A minibinder for heme oxygenase 1

Let's begin with the surface the binder covers. It is a mostly helical patch on heme oxygenase 1, the enzyme that breaks down heme, and it has a hydrophobic middle bordered by charged side chains. The binder is a 68-residue protein that lays two helices across it. Every structure here is a computer model, and every binding outcome is predicted from those models rather than measured.

Here is the target sequence: MSDPIPFSTALRERSSSSHSSSEHSRFMADLMKGEGTREDYVALVVQHWFIYEALERTAGQMRNDPVAAVFISDKLTRLPALEADLEFLVGPDWRDRIEPLPTTRRYVDRINEVGATWAGGFVAHHYTRYLGDLSGGQFIGRLMARRFGFDTNGIGFYLFDDIADPKSFKDVYREQLDAAPWDAAEQERVIDEVLLAYRFNTELFEDLAAAKAAQASHVA

And here is the starting binder: MDDDDDDDDDDDRFDRILMRFLIRIFDILIDLYDEIRENSGDDDEDSKRLLERIFKLIMKVFKIYKEL

The predicted pose of the binder on its target:
């Protein structure tokens, strides 16, 4: 006899293939292997800024939504760290030097479309980014610091200084997913939006790889 | 077997131990990867195959950690 699967478990199981796909991108693999450039890393950090700007702006708009508010935490806030990273990596005029790639524009447009009007959609994009960051970020940050000789600067995005116990934080987050007041149809809509967010992530890495390849062709 | 309180507490403790250990394993595997890469020639197919296997292990450690 099988027990009912909690929503957070079903969500993780149904999205695991899509999640693995974005992690195994050639662009990201090159960075992790030490075969990427500093400029490749900067390009990634730039795209994160646009995504987290949209997420954190919509979090501000949803702060009083009785469903979305449960998930919003200042301990997760990434923009200050991302902006410090960009200042270190690019310089004080970084805002004038960054642009979103085509997939990043579409991803931001979707977050803007659903993030302030549909609590399930907000939570789908919030879950996809922040739980992933909290889970994998310290590995990525450690590796980027090693690859590029950073000490503490340049990788602040991956550091959650206000979360002493990421495991406990994630467990509480998953309990809130399980407690969300969503019927089966709404749960299905949330899962679909998480899968869409992972597709944006995969396509974003394809954009980054294409931009890198275009630059290599001009230099060669 | 009791599904109530004790299972959750044991899982959390085991998971935290495993998470600490996976970080250490990750660091060791990265050191191994870099050592082999730095001591390999560009045309060394055996080293390239070994590096690919080590990288897959690194990604498995990463995946297990993220699922905790």
């Amino acid at each position: 006899m099988s027990d009912p699967i909690p929503f957070s478990t079903a969500l993780r199981e149904r999205s695991s293939s899509s999640h693995s796909s974005s992690e195994h991108s050639r662009f990201m693999a090159d960075l992790m292997k030490g075969e990427g450039t500093r400029e490749d890393y900067v390009a990634l950090v730039v795209q994160h800024w646009f995504i987290y700007e949209a997420l954190e702006r919509t979090a501000g708009q949803m702060r009083n939504d009785p469903v979305a508010a449960v998930f919003i935490s200042d301990k997760l806030t990434r923009l200050p760290a991302l902006e410090a990273d960009l200042e270190f990596l690019v310089g004080p005029d970084w805002r004038d030097r960054i642009e979103p790639l085509p997939t990043t524009r579409r991803y931001v447009d979707r977050i803007n479309e659903v993030g302030a009007t549909w609590a399930g959609g907000f939570v789908a994009h919030h879950y996809t980014r922040y739980l992933g960051d909290l889970s994998g970020g310290q590995f990525i940050g450690r590796l980027m610091a090693r690859r590029f000789g950073f000490d503490t600067n340049g990788i602040g995005f991956y550091l959650f200084d206000d979360i002493a116990d990421p495991k406990s934080f994630k467990d509480v987050y998953r309990e809130q997913l399980d407690a969300a007041p969503w019927d089966a149809a709404e749960q299905e809509r949330v899962i679909d939006e998480v899968l869409l967010a992972y597709r944006f992530n995969t396509e974003l890495f394809e954009d980054l790889a294409a931009a890198k390849a275009a630059q290599a062709s001009h230099v060669a | 077997m009791d599904d109530d309180d004790d299972d959750d507490d044991d899982d959390d403790r085991f998971d935290r131990i495993l998470m600490r250990f996976l970080i250490r394993i990750f660091d060791i595997l990265i050191d191994l990867y870099d050592e082999i890469r730095e001591n390999s020639g560009d045309d060394d197919e055996d080293s390239k195959r070994l590096l690919e296997r080590i990288f897959k292990l690194i990604m498995k450690v990463f995946k297990i950690y993220k699922e905790l």

The binder's first helix runs past target Lys167, over Phe139 and Leu143, and alongside Arg142, Arg146 and Arg147. Its second helix covers the target around Met32 and reaches Ser135. We compare each variant with the baseline, meaning the best design so far.

Relative to the starting design, Met59Leu makes the predicted interaction with the target stronger. Position 59 is on the binder's second helix, and both methionine and leucine rest against target Met32. Elsewhere, binder Arg37 loses a hydrogen bond to the backbone of target Gly34, and binder Lys66 stops packing against target Glu23, so the contacts offer no obvious reason for the gain. Perhaps the less flexible leucine pays less to settle into place. This variant becomes the baseline.

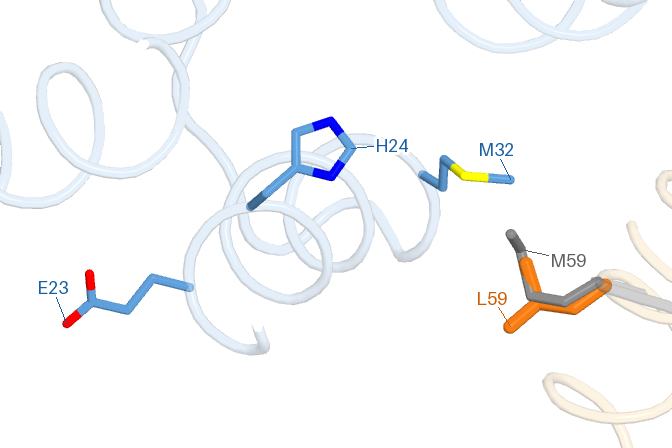
Met59Leu beside target Glu23, His24 and Met32, with the old side chain in gray, the new one in orange and target residues in blue. Here and below, any dashes link polar atoms that lie close in one sampled model; only those that persist from model to model count as bonds in the text.

In comparison to the baseline, the binder carrying Leu68Phe shows essentially no change in predicted affinity. At the binder's C terminus, leucine only grazes target Lys167, Lys170 and Arg174. Phenylalanine comes with a hydrogen bond to Arg174, but through the backbone, which suggests that the ring itself adds little. We keep leucine.

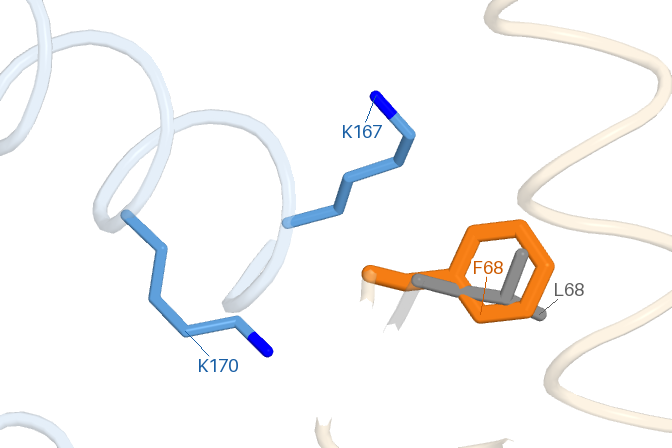
Leu68Phe with target Lys167 and Lys170.

The prediction for Asp15Leu/Phe62Ala suggests poorer binding. On the first helix, leucine still lies against target Lys167 but cannot form aspartate's salt bridge, and binder Asp12 loses its bridge to that lysine too. On the second helix, Phe62 spans target Gly136, Phe139 and Ile140, whereas alanine reaches only Phe139. Lost charge pairing and lost hydrophobic coverage are both plausible causes, and we cannot separate them here. Neither change is kept.

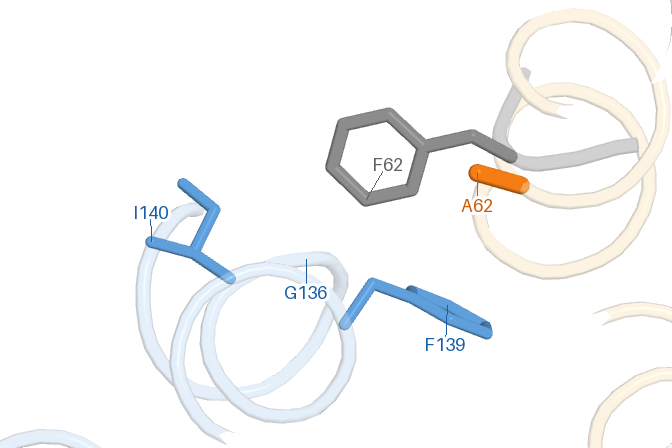
Phe62Ala with target Gly136, Phe139 and Ile140.

When Phe55Tyr/Leu59Val is applied, the hold on the target is expected to weaken. Binder Phe55, on the second helix, sits against target Ala29, Met32 and Lys33; tyrosine keeps Ala29 and Lys33 but loses Met32. The shorter valine also leaves Met32, meeting target His24 instead. Uncovering that methionine is a likely cost, though either change could be responsible. The baseline stands.

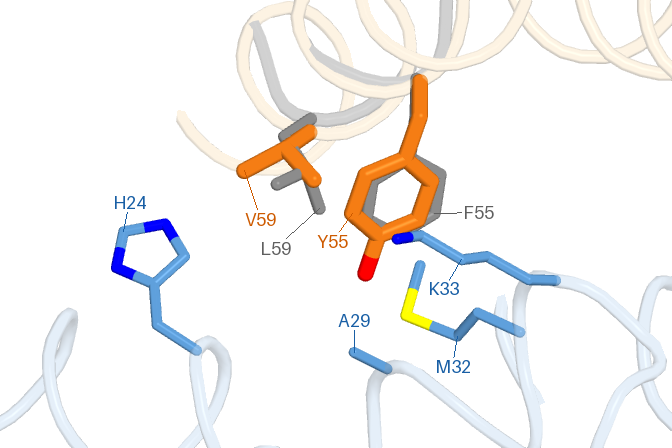
Phe55Tyr/Leu59Val with target His24, Ala29, Met32 and Lys33.

Relative to the baseline, Asp34Asn makes the modelled interaction far weaker. Asp34, on the binder's first helix, forms salt bridges with target Arg146 and Arg147. Asparagine is almost the same size but neutral, and it makes no lasting contact with the target. Binder Asp27 picks up a bridge to Arg146, yet that does not make up the difference. The natural inference is that these arginines need a negative charge at this particular spot, and Asp34 stays.

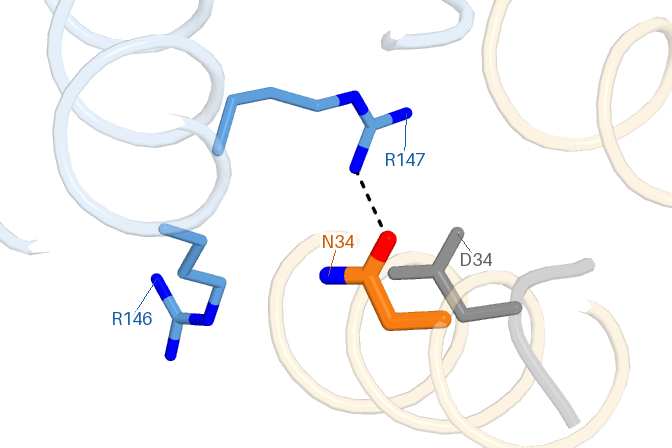
Asp34Asn with target Arg146 and Arg147.

Compared with the baseline, the binder carrying Asp15Asn/Asp31Asn shows a loss of predicted affinity. Both changes remove a charge from the first helix. Position 15 goes from a salt bridge with target Lys167 to a glancing touch, while position 31 trades its salt bridge with target Arg146 for a hydrogen bond. Neutral amides seem to be poorer partners for these basic residues, although we cannot say which site matters more. Both aspartates remain.

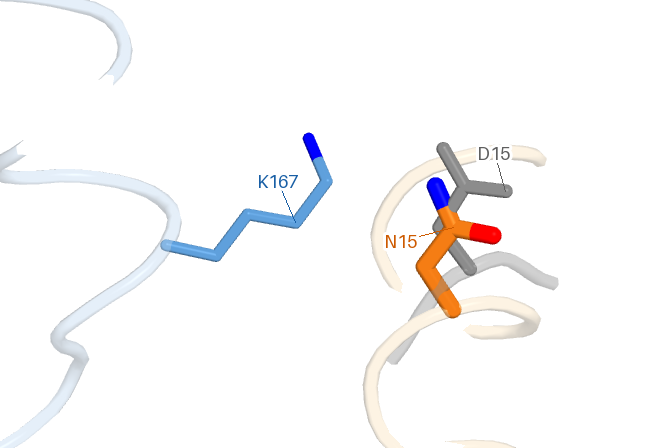
Asp15Asn with target Lys167.

Modelling Leu59Phe suggests poorer binding to the target. Leucine leans on target Met32, while phenylalanine finds no stable contact at all. The site probably selects for shape as well as hydrophobicity, and a broad, rigid ring may not fit where leucine and methionine do. We stay with leucine.

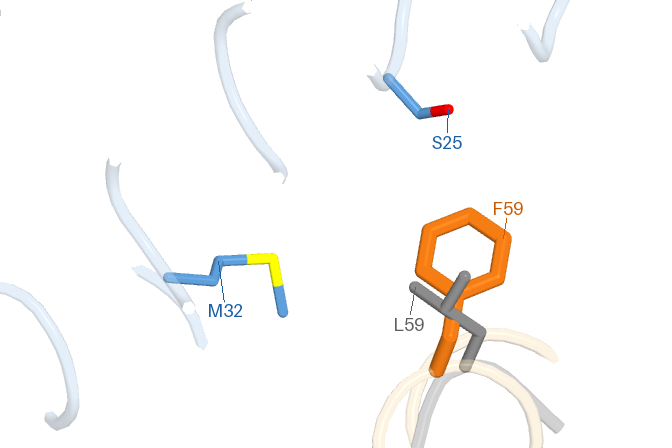
Leu59Phe with target Ser25 and Met32.

When Asp12Asn is applied, predicted binding should persist about unchanged. Asp12, early in the binder's first helix, forms a salt bridge with target Lys167 but also lies near the negative charge of target Asp171. Asparagine only brushes those residues and target Ser168. Removing an attraction and a repulsion together may roughly cancel out, so judge a salt bridge along with its neighbours. The baseline keeps Asp12.

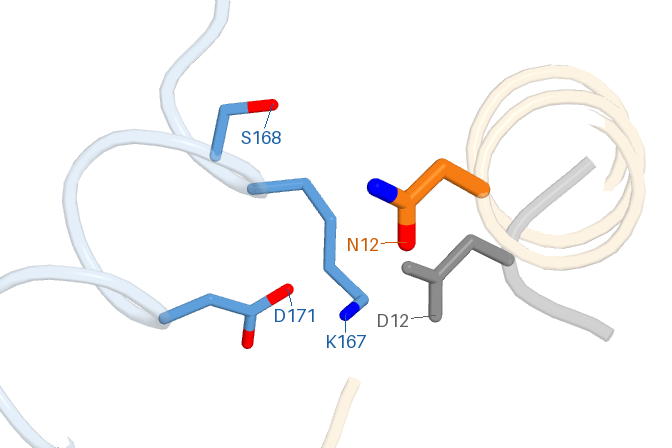
Asp12Asn with target Lys167, Ser168 and Asp171.

Against the baseline, Lys66Arg makes the computed interaction neither stronger nor weaker. Near the end of the second helix, lysine lies over target Ser135 and Gly136. Arginine keeps Ser135, exchanges Gly136 for target His19 and forms a salt bridge with target Glu23. The rearrangement looks like an even trade, and it is not carried forward.

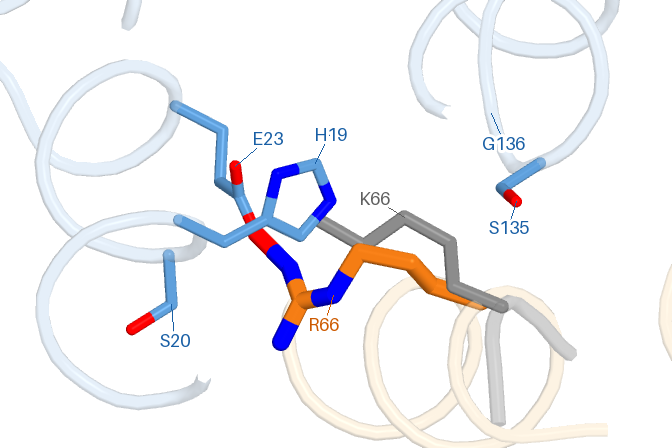
Lys66Arg with target His19, Ser20, Glu23, Ser135 and Gly136.

In comparison to the baseline, the binder carrying Ile30Val/Phe62Met shows a gain in predicted affinity. On the first helix, the smaller valine preserves isoleucine's contacts with target Leu143 and Arg146. At position 62, methionine holds on to target Phe139, gives up Gly136 and Ile140, and reaches Glu23 and Met32. A flexible chain may fit between Phe139 and Met32 better than a ring does, but neither change is tested alone, so the credit belongs to the pair. Both join Leu59 in the new baseline.

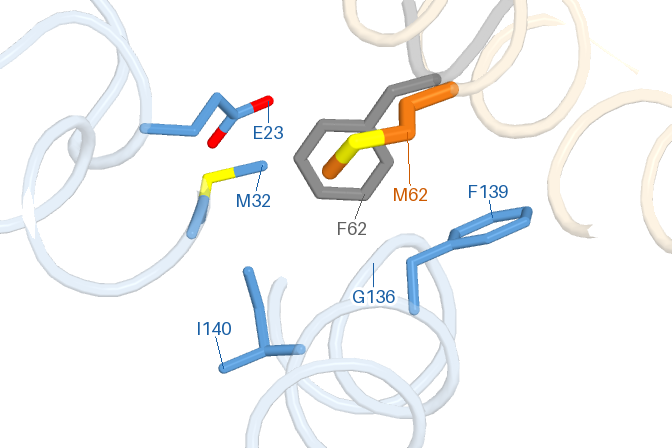
Phe62Met with target Glu23, Met32, Gly136, Phe139 and Ile140.

The calculation for Glu35Tyr suggests unchanged binding. Although it is next to Asp34 on the binder's first helix, position 35 has no persistent target contact as either residue. One step along a helix turns a side chain by about a hundred degrees, which probably points this one away from the interface. We leave it as glutamate.

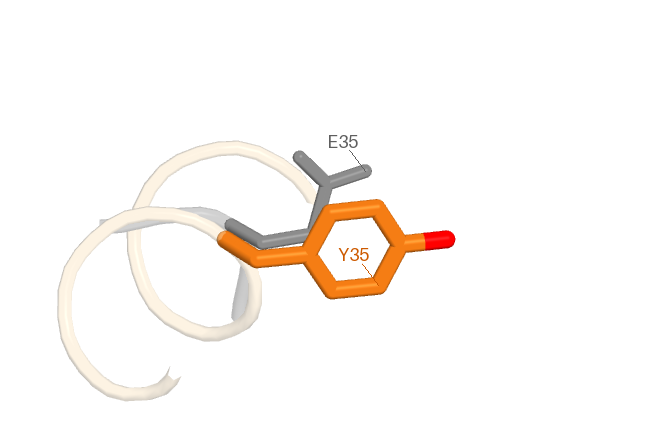
Glu35Tyr, with no target residue near enough to be drawn.

With Asp12Ser/Tyr33Met applied, binding is expected to weaken. Serine loses aspartate's contact with target Lys167. Farther along the first helix, Tyr33 lies against target Lys33, whereas methionine merely skims that lysine and target Met32 and Arg147. Since removing the charge at position 12 is tolerated in Asp12Asn, suspicion falls on the lost ring, though serine may behave differently from asparagine. Neither change is adopted.

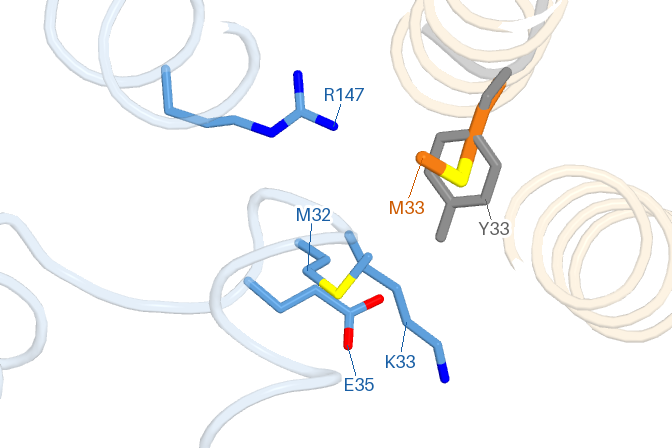
Tyr33Met with target Met32, Lys33, Glu35 and Arg147.

Relative to the baseline, Ile64Leu/Lys66Ser leaves the predicted interaction about as strong as before. Position 64, on the second helix, does not engage the target with either side chain. In the current baseline, binder Lys66 forms a salt bridge with target Glu23 and covers Ser135 and Gly136; serine has only faint contact with target Ser135, Lys170 and Arg174. Perhaps water competes well enough for these charges that the bridge is worth little. The baseline is retained.

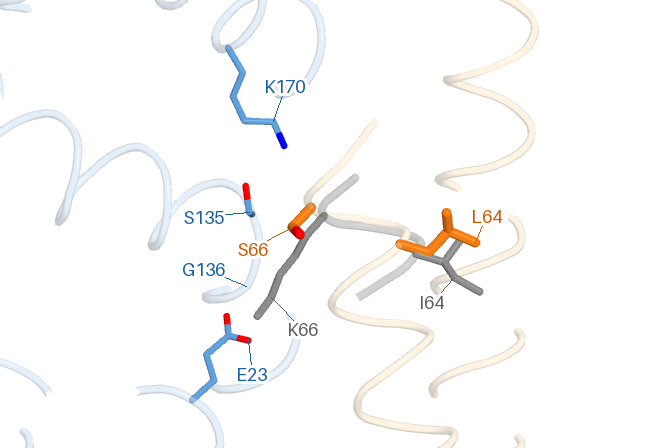
Ile64Leu/Lys66Ser with target Glu23, Ser135, Gly136 and Lys170.

Set beside the baseline, the binder carrying Tyr33Phe/Phe55Leu shows a loss of computed affinity. Phenylalanine at 33 still meets target Lys33, but lacks tyrosine's hydroxyl. Leucine at 55 keeps target Met32 and Lys33 and no longer reaches Ala29. The smaller footprint at 55 is a reasonable explanation, but the missing hydroxyl may matter too. We keep Tyr33 and Phe55.

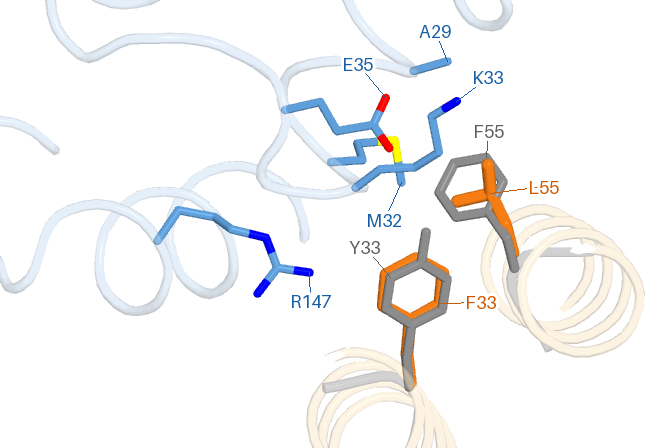
Tyr33Phe/Phe55Leu with target Ala29, Met32, Lys33, Glu35 and Arg147.

Modelling Asp15Glu/Glu67Gln suggests much the same binding. Glutamate at 15 preserves both the packing and the salt bridge with target Lys167, so the site appears to accept a longer acid. Position 67, on the second helix, has no regular partner on the target before or after. The baseline does not move.

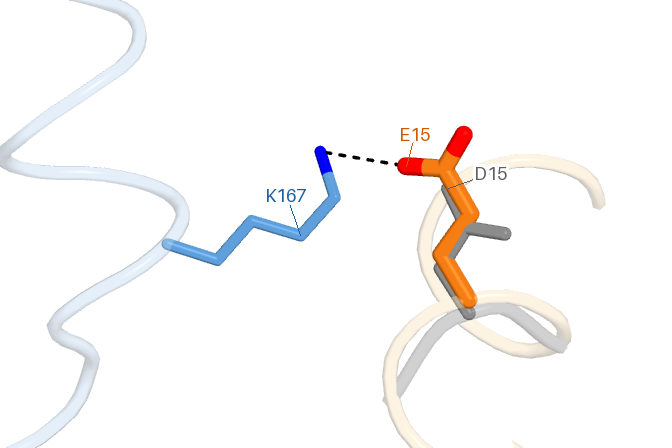
Asp15Glu with target Lys167.

When Asp3Val/Lys66Ser is applied, binding is predicted to stay about the same. Position 3, in the binder's acidic N-terminal loop, makes no sustained target contact either way. Serine at 66 again gives up the bridge to target Glu23 and the close fit over Ser135 and Gly136, adding to the evidence that the lysine is dispensable. These changes are not taken up.

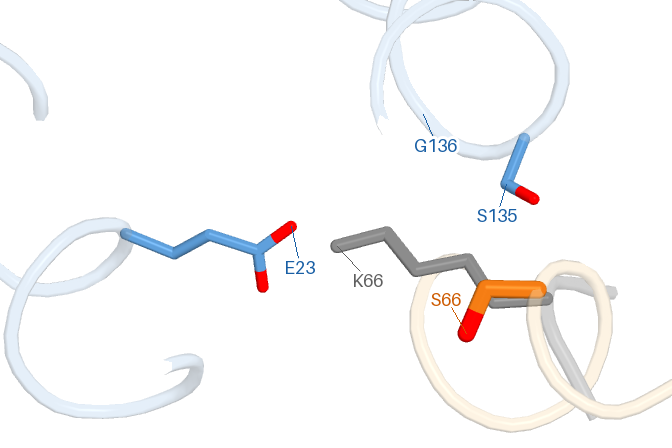
Lys66Ser with target Glu23, Ser135 and Gly136.

The best design overall therefore carries Ile30Val/Met59Leu/Phe62Met. It is predicted to bind better than the starting design, and its interface is modelled with confidence.

Here is its sequence: MDDDDDDDDDDDRFDRILMRFLIRIFDILVDLYDEIRENSGDDDEDSKRLLERIFKLILKVMKIYKEL

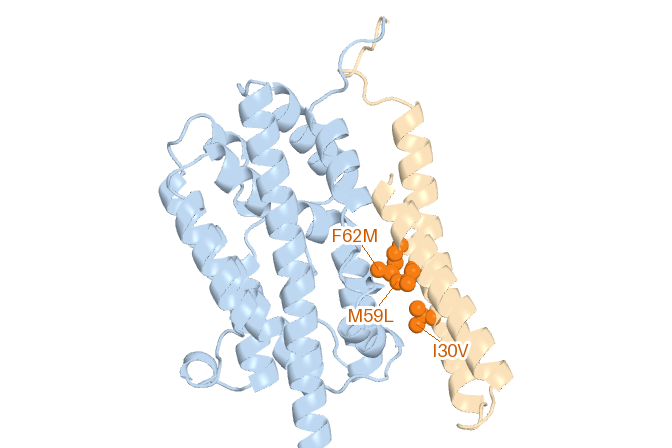
The whole final complex, with the target in pale blue, the binder in pale orange and the Ile30Val/Met59Leu/Phe62Met side chains as orange spheres.

So what does this target want from a binder? The predictions favor acids facing its basic residues, most clearly binder Asp34 against target Arg146 and Arg147. They also support keeping binder Asp31 by target Arg146 and either acid at position 15 by target Lys167, though that evidence comes from paired changes.

Across the hydrophobic middle, they favor fit over bulk: leucine at binder position 59 against target Met32, and the combination of valine at 30, on target Leu143, with methionine at 62, between target Met32 and Phe139. Binder Tyr33 and Phe55 are best left as they are around target Lys33. Binder Ile23 and Phe26 also cover target Phe139, and binder Asp27 pairs with target Arg142, but no variant tests them.

Binder positions 3, 35, 64, 66, 67 and 68 tolerate the changes tried, as does 12 with asparagine, without any predicted gain. What the predictions warn against is neutralizing Asp34, putting phenylalanine at 59 and, less certainly, stripping the acids from 15 and 31 or shrinking the side chains at 55, 59 and 62 until they lose their reach across the target.